# Substitutions in a minibinder against a DUF35 domain-containing protein

The target, a DUF35 domain-containing protein from Actinomycetota: MTSVIPAVDYLRLGDEPHLVAHRCDQCGALYFDRRNACARCSATTFSASRLSNEGVIRAYTVVQRGAKSGPFTSVVVDLVGGGVVKANLVGPTGSGDLHPGTKVRLVTFKAGVDDDGTVAMAFGYEPMGAAAP

The starting binder: GRMTMRVEGDTIIVEVDRNITDYEVNQIRFAVLDLLIEAAKGEDKDMYEKYKNVKAMIIFAGTQEFDVDIYVN

Computed backbone of the complex, before any changes:
């Protein structure tokens, strides 16, 4: 039997994987970690909020040399409808026409397998317009 | 380990006194991006002037060197 779990607790798996954040009921600030009080407005009530799977790159870095797996790209993504997420770009690094403003979508990938054969699924982002098989 | 950061021209120089993992490289990259995004707001004039032209980072970590291109709008 093969079990699949998310690598982080704010990633929800299933038919359409997505991220869930805690949203401050007063000011709308979003947090992946549970909080006793909002860091922006000090309110103490929060609701679960599903984040959009689409966004745009606000900023990114490319490690060109030194990384064990070759060049790789990390992105700061502004999500449609709100939220900022830091993640890696999934897929070939250095390919194509990345720029701030590039549209991206959430994807999942196998991050590892534990001793029991349980698969850990992580998330990243890929440019929209990449052909899916 | 100890980590220092400075700006030399358009490049941030980060020095770490040990070898680091790709995960740790990512943590440094995101910390620098947060700094540059905050500086670009212009609310702190000294911070804006210090970082406005940064487009690269070099991380020296023990025996390693990571060359990083930075893109902030």
């Amino acid at each position: 039997m093969t079990s699949v779990i998310p690598a982080v607790d704010y990633l929800r798996l299933g038919d359409e994987p997505h991220l869930v954040a805690h949203r401050c009921d007063q000011c709308g600030a979003l947090y992946f970690d549970r909080r006793n009080a909002c860091a922006r407005c000090s309110a103490t009530t929060f609701s679960a909020s599903r984040l959009s799977n689409e966004g745009v790159i606000r900023a990114y870095t490319v490690v060109q040399r030194g990384a064990k797996s070759g060049p790789f790209t990390s992105v700061v993504v502004d999500l449609v409808g709100g939220g900022v997420v830091k993640a890696n770009l999934v897929g070939p690094t250095g390919s194509g026409d990345l720029h701030p403003g590039t549209k991206v979508r959430l994807v999942t990938f196998k991050a590892g397998v534990d001793d029991d054969g349980t698969v850990a699924m992580a998330f990243g982002y890929e440019p929209m317009g990449a052909a899916a098989p | 380990g100890r980590m220092t950061m400075r700006v030399e021209g358009d490049t941030i120089i980060v020095e770490v006194d040990r070898n680091i993992t790709d995960y740790e490289v990512n943590q440094i990259r995101f910390a620098v991006l947060d700094l540059l995004i905050e500086a670009a707001k212009g609310e702190d004039k000294d911070m804006y002037e210090k970082y406005k032209n940064v487009k690269a980072m070099i991380i020296f970590a023990g025996t390693q060197e990571f060359d990083v291109d930075i893109y902030v709008n």

All structures here are computer models, and all binding effects are predicted from them rather than measured.

## Trial 1: D22E and D67N

Q: In the starting design, our parent, Asp22 rests on target Ala67, while Asp67 hydrogen-bonds to the target's Gln64–Arg65 backbone and salt-bridges Arg65. Is predicted binding impaired by D22E with D67N?

A: No, it's about the same, and the parent stays. Glu22 finds no steady partner, and Asn67 keeps only the Gln64 backbone bond, so the salt bridge seems dispensable.

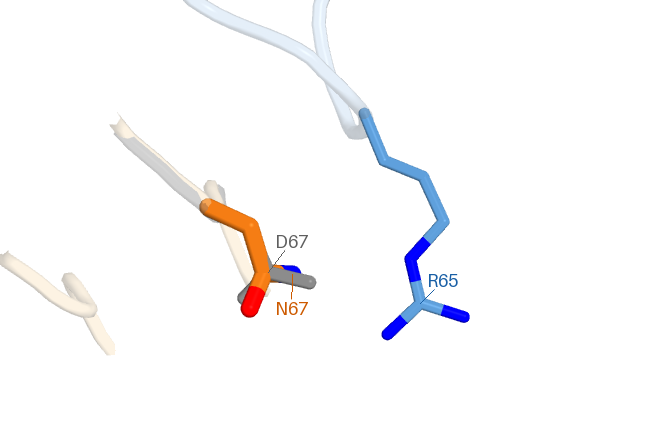
D67N beside target Arg65, with the old side chain gray, the new one orange and the target blue. In every panel, a dashed line is a polar contact in that particular model; the text goes by what most predictions agree on, which may be fewer bonds.

## Trial 2: D22M and F66D

Q: Binder Asp22 touches target Ala67, and binder Phe66 lies against target Gly66. True or false: D22M with F66D is predicted to favor binding.

A: False; it strongly disfavors it. No reliable complex emerges. Replacing an aromatic ring with a charge may spoil packing, but Met22 could also be responsible.

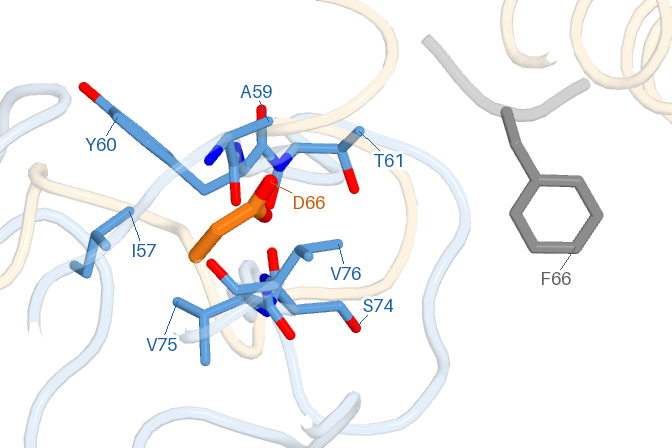
F66D overlaid on the parent's pose, with target Tyr60, Thr61 and Val76.

## Trial 3: L33E and E65D

Q: The binder's helical Leu33 nestles against target Ala59, Tyr60, Thr61 and Val76, and its Glu65 salt-bridges target Arg65. Could you let me know whether L33E with E65D tends to improve or spoil modelled binding?

A: It spoils it badly, leaving the binder's placement uncertain. Burying a carboxylate on this largely nonpolar patch is probably costly, though Asp65 may contribute.

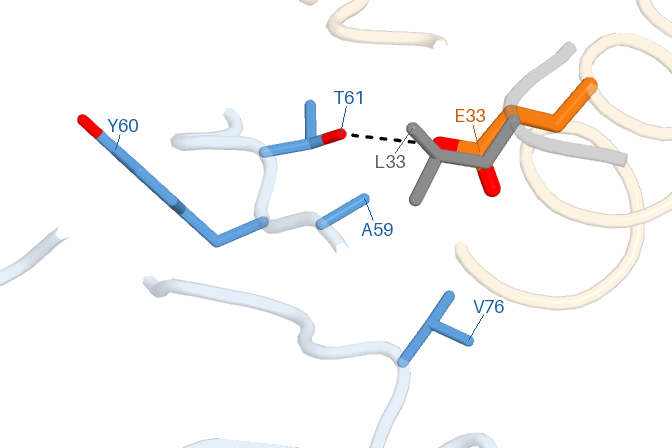
L33E with target Ala59, Tyr60, Thr61 and Val76.

## Trial 4: D22Q and R29I

Q: Binder Asp22 meets target Ala67. The binder's helical Arg29 hydrogen-bonds to target Thr61, Phe72 and Ser74 and packs against Thr61, Val63 and Phe72. Tell me if D22Q with R29I compromises predicted binding.

A: Yes, severely, and no dependable pose is found. Branched, nonpolar isoleucine may fit poorly among the target's hydroxyls, but its effect is not isolated.

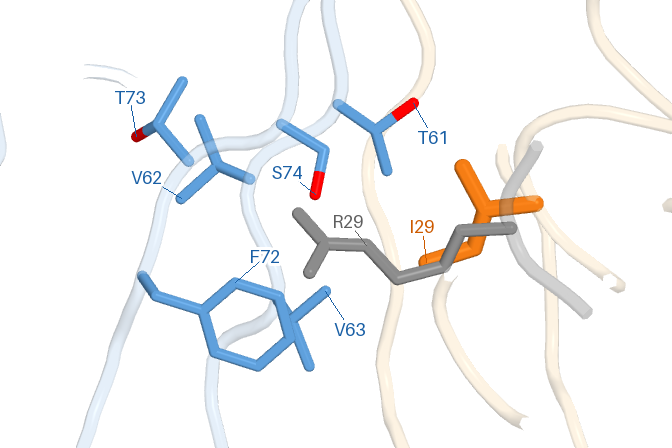
R29I with target Thr61, Val63, Phe72 and Ser74.

## Trial 5: R29L and F66Q

Q: Binder Arg29 reaches target Thr61, Val63, Phe72 and Ser74, and binder Phe66 covers target Gly66. May I ask whether R29L with F66Q is bad news for predicted binding?

A: Yes, very bad news. The model cannot place the binder confidently. Leucine may suit this partly polar site poorly, and losing the Phe66 ring could add to the cost.

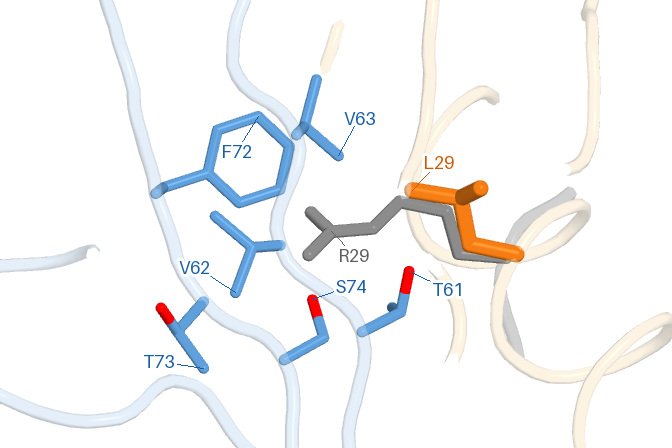
R29L with target Thr61, Val63, Phe72 and Ser74.

## Trial 6: F30T and N73V

Q: The binder's helical Phe30 spreads over target Ser74, Val76, Lys86 and Ala87, and its terminal Asn73 touches target Pro100. Is modelled binding impaired by F30T with N73V?

A: Yes, greatly, with no convincing pose. Threonine is probably too small to cover the ring's patch, although Val73 cannot be cleared.

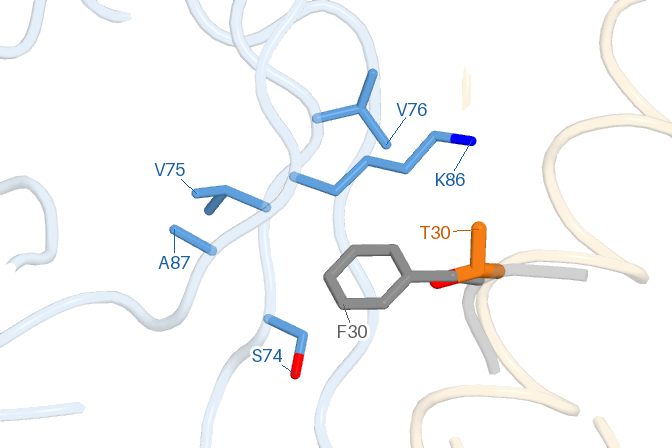
F30T with target Ser74, Val76, Lys86 and Ala87.

## Trial 7: I37T and Y71H

Q: Binder Ile37 packs against target Arg58, Ala59 and Val76, while binder Tyr71 meets target Tyr60 through packing and a backbone hydrogen bond. True or false: I37T with Y71H is expected to favor binding.

A: False; it disfavors it. His71 keeps the Tyr60 contacts, but Thr37 only grazes Arg58, making lost hydrophobic coverage at binder position 37 the likelier cause.

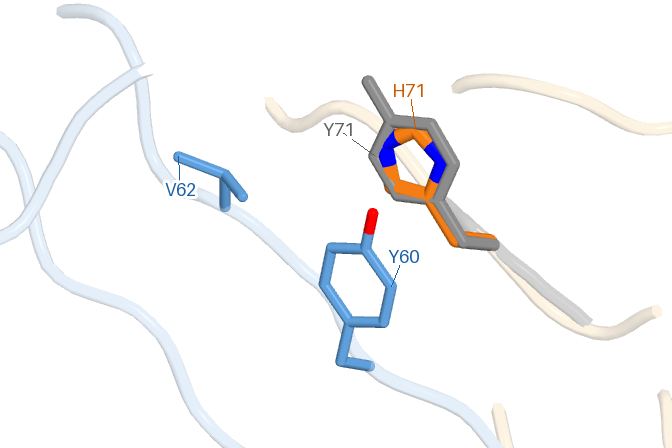
Y71H with target Tyr60 and Val62.

## Trial 8: R29W and D67T

Q: Binder Arg29 hydrogen-bonds to target Thr61, Phe72 and Ser74, and binder Asp67 engages target Gln64 and Arg65. Please let me know whether R29W with D67T improves or spoils predicted binding.

A: It tends to spoil it. Trp29 packs against target Tyr60, Thr61 and Ser74 and hydrogen-bonds to Thr61, while Thr67 keeps only the Gln64 backbone bond. Binder Asp22 and Phe66 gain contact with target Arg65, but Leu33 and Ile37 lose some packing, suggesting that the bulky indole displaces the helix.

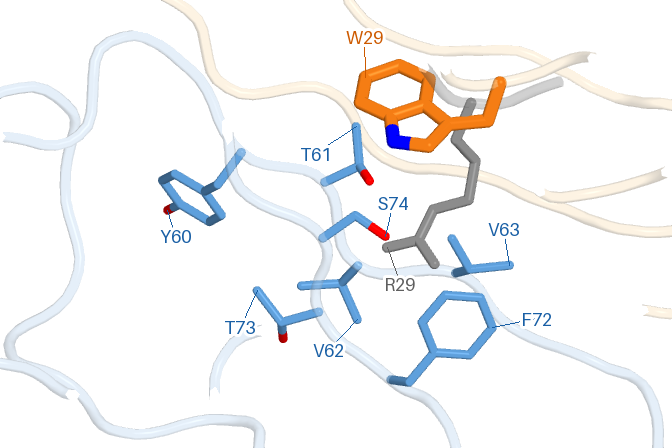
R29W with target Tyr60, Thr61 and Ser74.

## Trial 9: E65Q and D69E

Q: Binder Glu65 salt-bridges target Arg65. Binder Asp69 pairs with the backbone of target Val62 and both touches and hydrogen-bonds to Gln64. Tell me if E65Q with D69E compromises computed binding.

A: No, it is essentially intact, and the parent stays. Glu69 reproduces the aspartate's contacts, while Gln65 merely brushes target Arg65 and Gly66. This salt bridge also appears expendable.

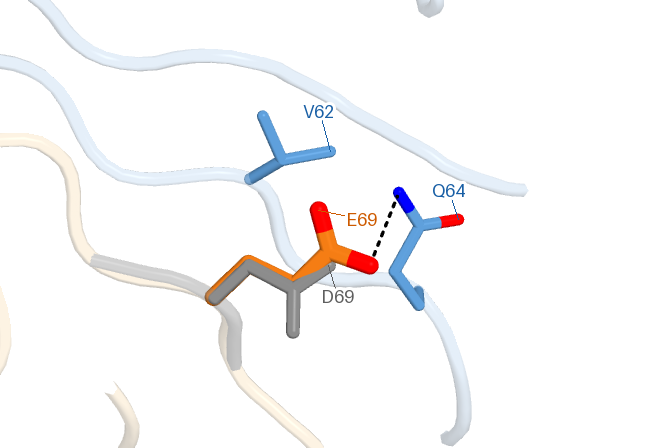
D69E with target Val62 and Gln64.

## Trial 10: E65D and Y71D

Q: Binder Glu65 pairs with target Arg65, and binder Tyr71 lies against target Tyr60. If you don't mind my asking, is E65D with Y71D bad news for predicted binding?

A: Yes, very bad, and the pose becomes unreliable. Aspartate probably cannot replace the ring's packing, but E65D also features in trial 3 and remains a suspect.

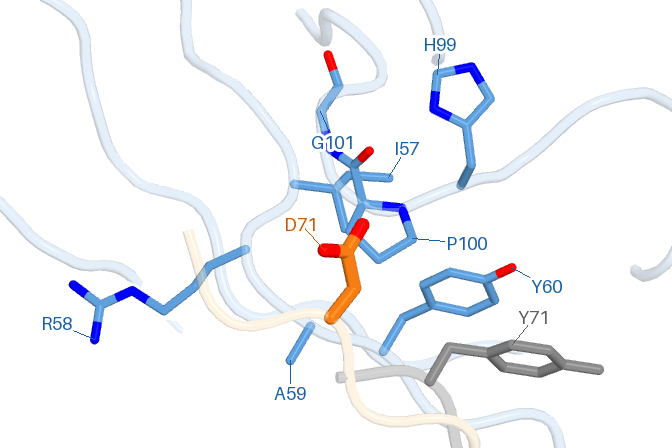
Y71D overlaid on the parent's pose, with target Ala59, Tyr60 and Pro100.

## Trial 11: R29L and I70M

Q: Binder Arg29 and Ile70 both touch target Thr61, with Arg29 also reaching Val63, Phe72 and Ser74. Is predicted binding impaired by R29L with I70M?

A: Yes, heavily, and no trustworthy arrangement appears. A second large loss with Leu29 points toward the leucine, without excluding Met70.

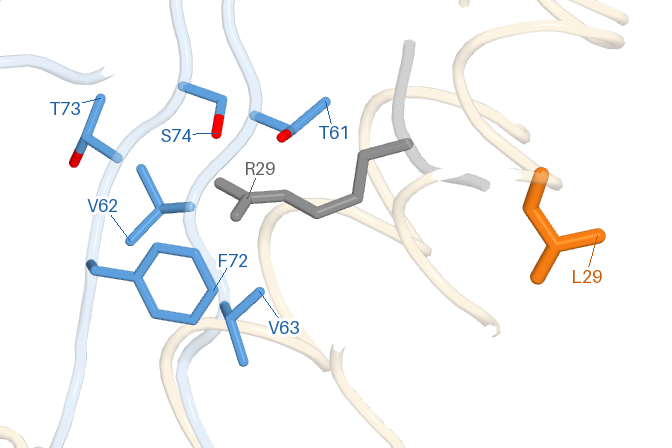
R29L overlaid on the parent's pose, with target Thr61, Val63, Phe72 and Ser74.

## Trial 12: V68T and Y71F

Q: On the binder's fourth strand, Val68 packs against target Thr61 and Val63, and Tyr71 against target Tyr60. True or false: V68T with Y71F is predicted to favor binding.

A: False; it disfavors it, and the pose is uncertain. The binder may dislike a hydroxyl at position 68 or miss one at 71; no contacts are available to decide.

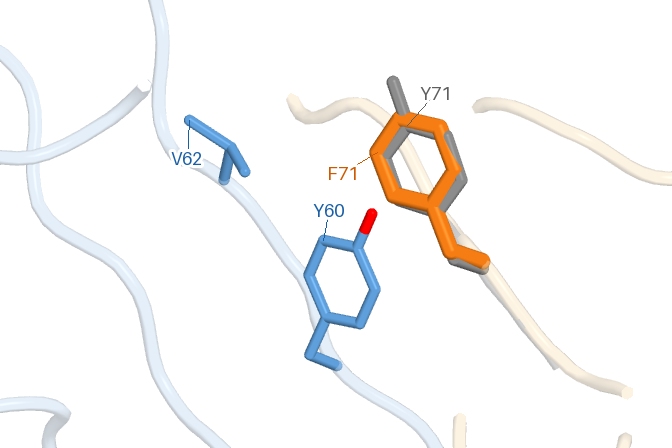
Y71F with target Tyr60 and Val62.

## Trial 13: F30N and E65S

Q: Binder Phe30 covers target Ser74, Val76, Lys86 and Ala87, and binder Glu65 salt-bridges target Arg65. I would appreciate knowing whether F30N with E65S improves or spoils modelled binding.

A: It tends to spoil it, with no well-defined pose. Since trial 9 tolerates losing that salt bridge, the missing ring is the likelier cause.

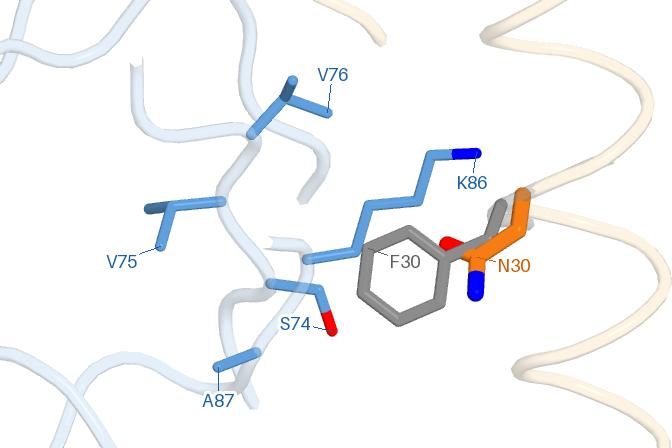
F30N with target Ser74, Val76, Lys86 and Ala87.

## Trial 14: E65Q and D69A

Q: Binder Glu65 pairs with target Arg65, and binder Asp69 hydrogen-bonds to target Gln64 and the Val62 backbone. Tell me if E65Q with D69A compromises predicted binding.

A: It doesn't; it strengthens it greatly, and this becomes the parent. Gln65 barely reaches the target. Ala69 keeps the backbone bond and Gln64 packing, without the hydrogen bond to Gln64. Binder Arg29 sheds some packing and bonds to the backbone of target Pro71.

Trial 9 differs only in having Glu69, so alanine makes the difference between them. The contacts don't explain the gain, but an acid here may be costly to strip of water.

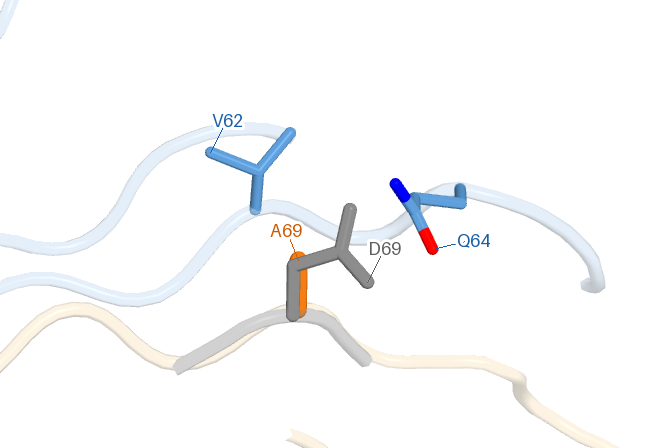
D69A with target Val62 and Gln64.

## Trial 15: N26Q and R29S

Q: Binder Asn26 touches target Pro71 and hydrogen-bonds to Ser74 and Asn88. Binder Arg29 hydrogen-bonds to target Thr61, Pro71, Phe72 and Ser74. May I ask whether N26Q with R29S is bad news for predicted binding?

A: No, it's good news, and both substitutions join the parent. Gln26 keeps the hydrogen bonds and packs against target Phe72 and Ser74, while Ser29 simply rests on Thr61. Binder Asp22 gains target Lys68 and Phe72, though Ile37 loses Val76.

Arginine's network is evidently replaceable. Small serine may let the helix settle where bulkier replacements do not, with glutamine filling nearby space, but neither earns the credit alone.

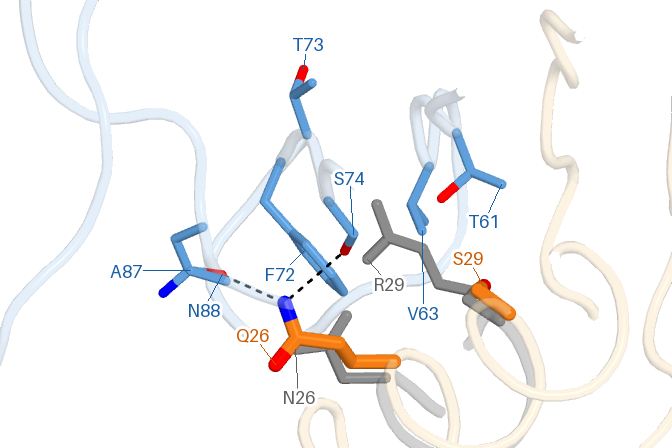
R29S and N26Q with target Thr61, Phe72, Ser74 and Asn88.

## Trial 16: D67N and A69G

Q: Binder Asp67 salt-bridges target Arg65 and binder Ala69 touches target Gln64, both also making backbone bonds. Is computed binding impaired by D67N with A69G?

A: No, it's preserved, and the parent stays. The salt bridge and Gln64 packing disappear, but the backbone bonds persist, suggesting that strand pairing matters more.

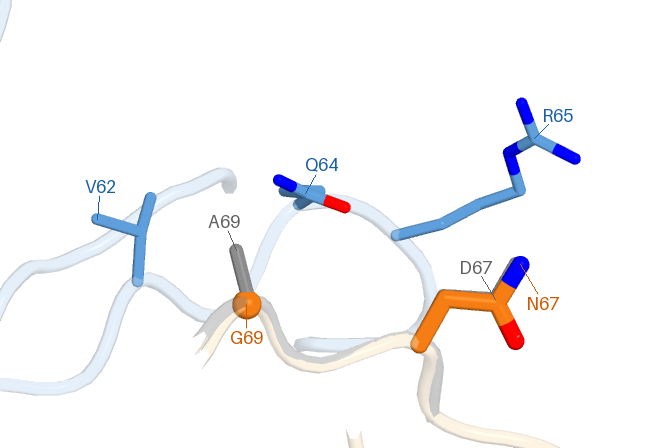
D67N and A69G with target Val62, Gln64 and Arg65.

## Trial 17: V25F and Q26T

Q: Binder Val25 skims target Val63 and Phe72, while binder Gln26 packs against Phe72 and Ser74 and hydrogen-bonds to Ser74 and Asn88. True or false: V25F with Q26T is expected to favor binding.

A: False; it disfavors it. Phe25 packs against target Val63 and Phe72, but Thr26 loses the hydrogen bonds, and binder Asp22, Ser29 and Ala69 lose contacts. The added ring apparently cannot compensate, and may itself crowd the interface.

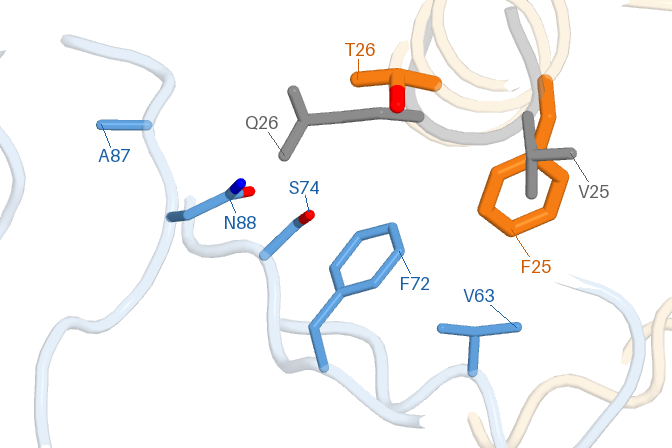
Q26T and V25F with target Val63, Phe72, Ser74 and Asn88.

## Trial 18: D67E and A69T

Q: Binder Asp67 and Ala69 pair with the target strand at Val62, Gln64 and Arg65. Could you tell me whether D67E with A69T improves or spoils predicted binding?

A: It seems to do neither, so the parent stays. Glu67 lacks the salt bridge, and Thr69 hydrogen-bonds to target Gln64. The backbone pairing survives, which may explain the tolerance.

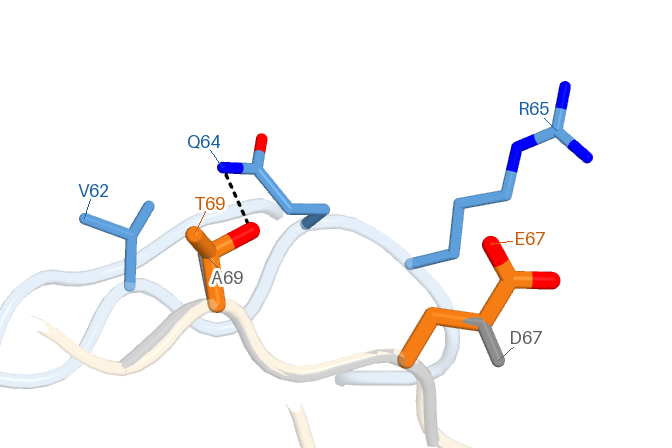
D67E and A69T with target Val62, Gln64 and Arg65.

## Trial 19: Q26V and A69D

Q: Binder Gln26 hydrogen-bonds to target Ser74 and Asn88, and binder Ala69 contacts target Val62 and Gln64. Tell me if Q26V with A69D compromises modelled binding.

A: Yes, severely, leaving no credible pose. Valine cannot make the amide's hydrogen bonds, and Asp69 restores the acid removed in trial 14, so both may contribute.

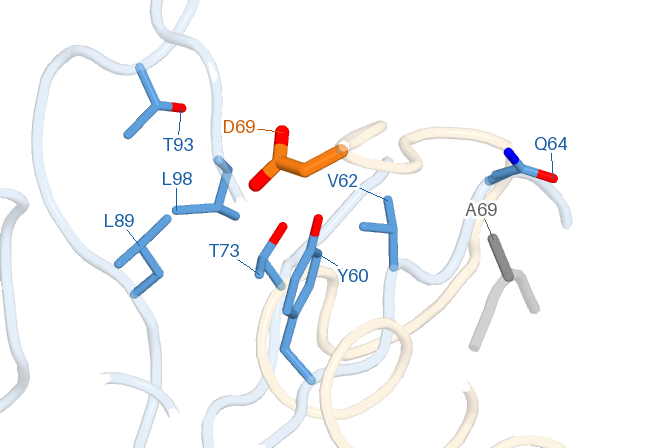
A69D overlaid on the parent's pose, with target Tyr60, Val62 and Gln64.

## The resulting design

The best design comes from trial 15 and carries N26Q, R29S, E65Q and D69A. It has a confidently modelled interface and is predicted to bind far better than the start.

Its sequence: GRMTMRVEGDTIIVEVDRNITDYEVQQISFAVLDLLIEAAKGEDKDMYEKYKNVKAMIIFAGTQQFDVAIYVN

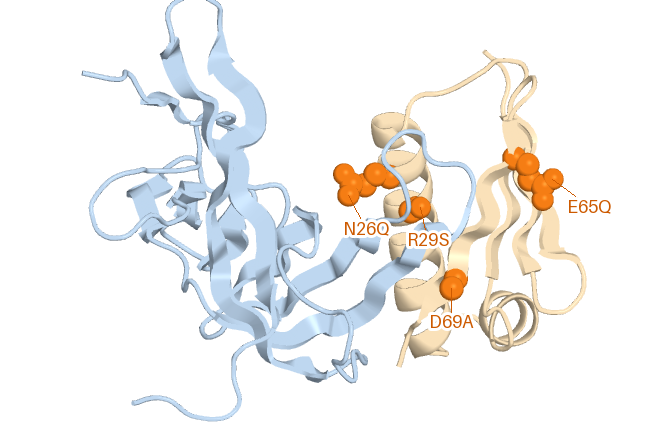
The whole final complex, with the target pale blue, the binder pale orange and the substituted side chains as orange spheres.

## What this target wants

The predictions favor a binder strand paired with target Tyr60 to Arg65 through the backbones of binder residues 67, 69 and 71. Position 69 does best small and uncharged, as alanine, glycine or threonine, while salt bridges from positions 65 and 67 appear optional. Phe66, Val68 and Tyr71 supply packing worth keeping.

On the binder's helix, they favor hydrophobic Phe30, Leu33 and Ile37 over the patch around target Ala59 and Val76. An amide at position 26 reaches target Ser74 and Asn88, best as glutamine paired with small Ser29. Binder Asp22 contacts the target's Ala67–Ser69 loop, and Asp34, never varied, salt-bridges target Lys86.

They disfavor polar or charged replacements at binder positions 30, 33 and 37, bulky hydrophobic residues at 29, short branched ones at 26, and acids at 66, 69 and 71. Because substitutions come in pairs, most of these single-position preferences remain inferences.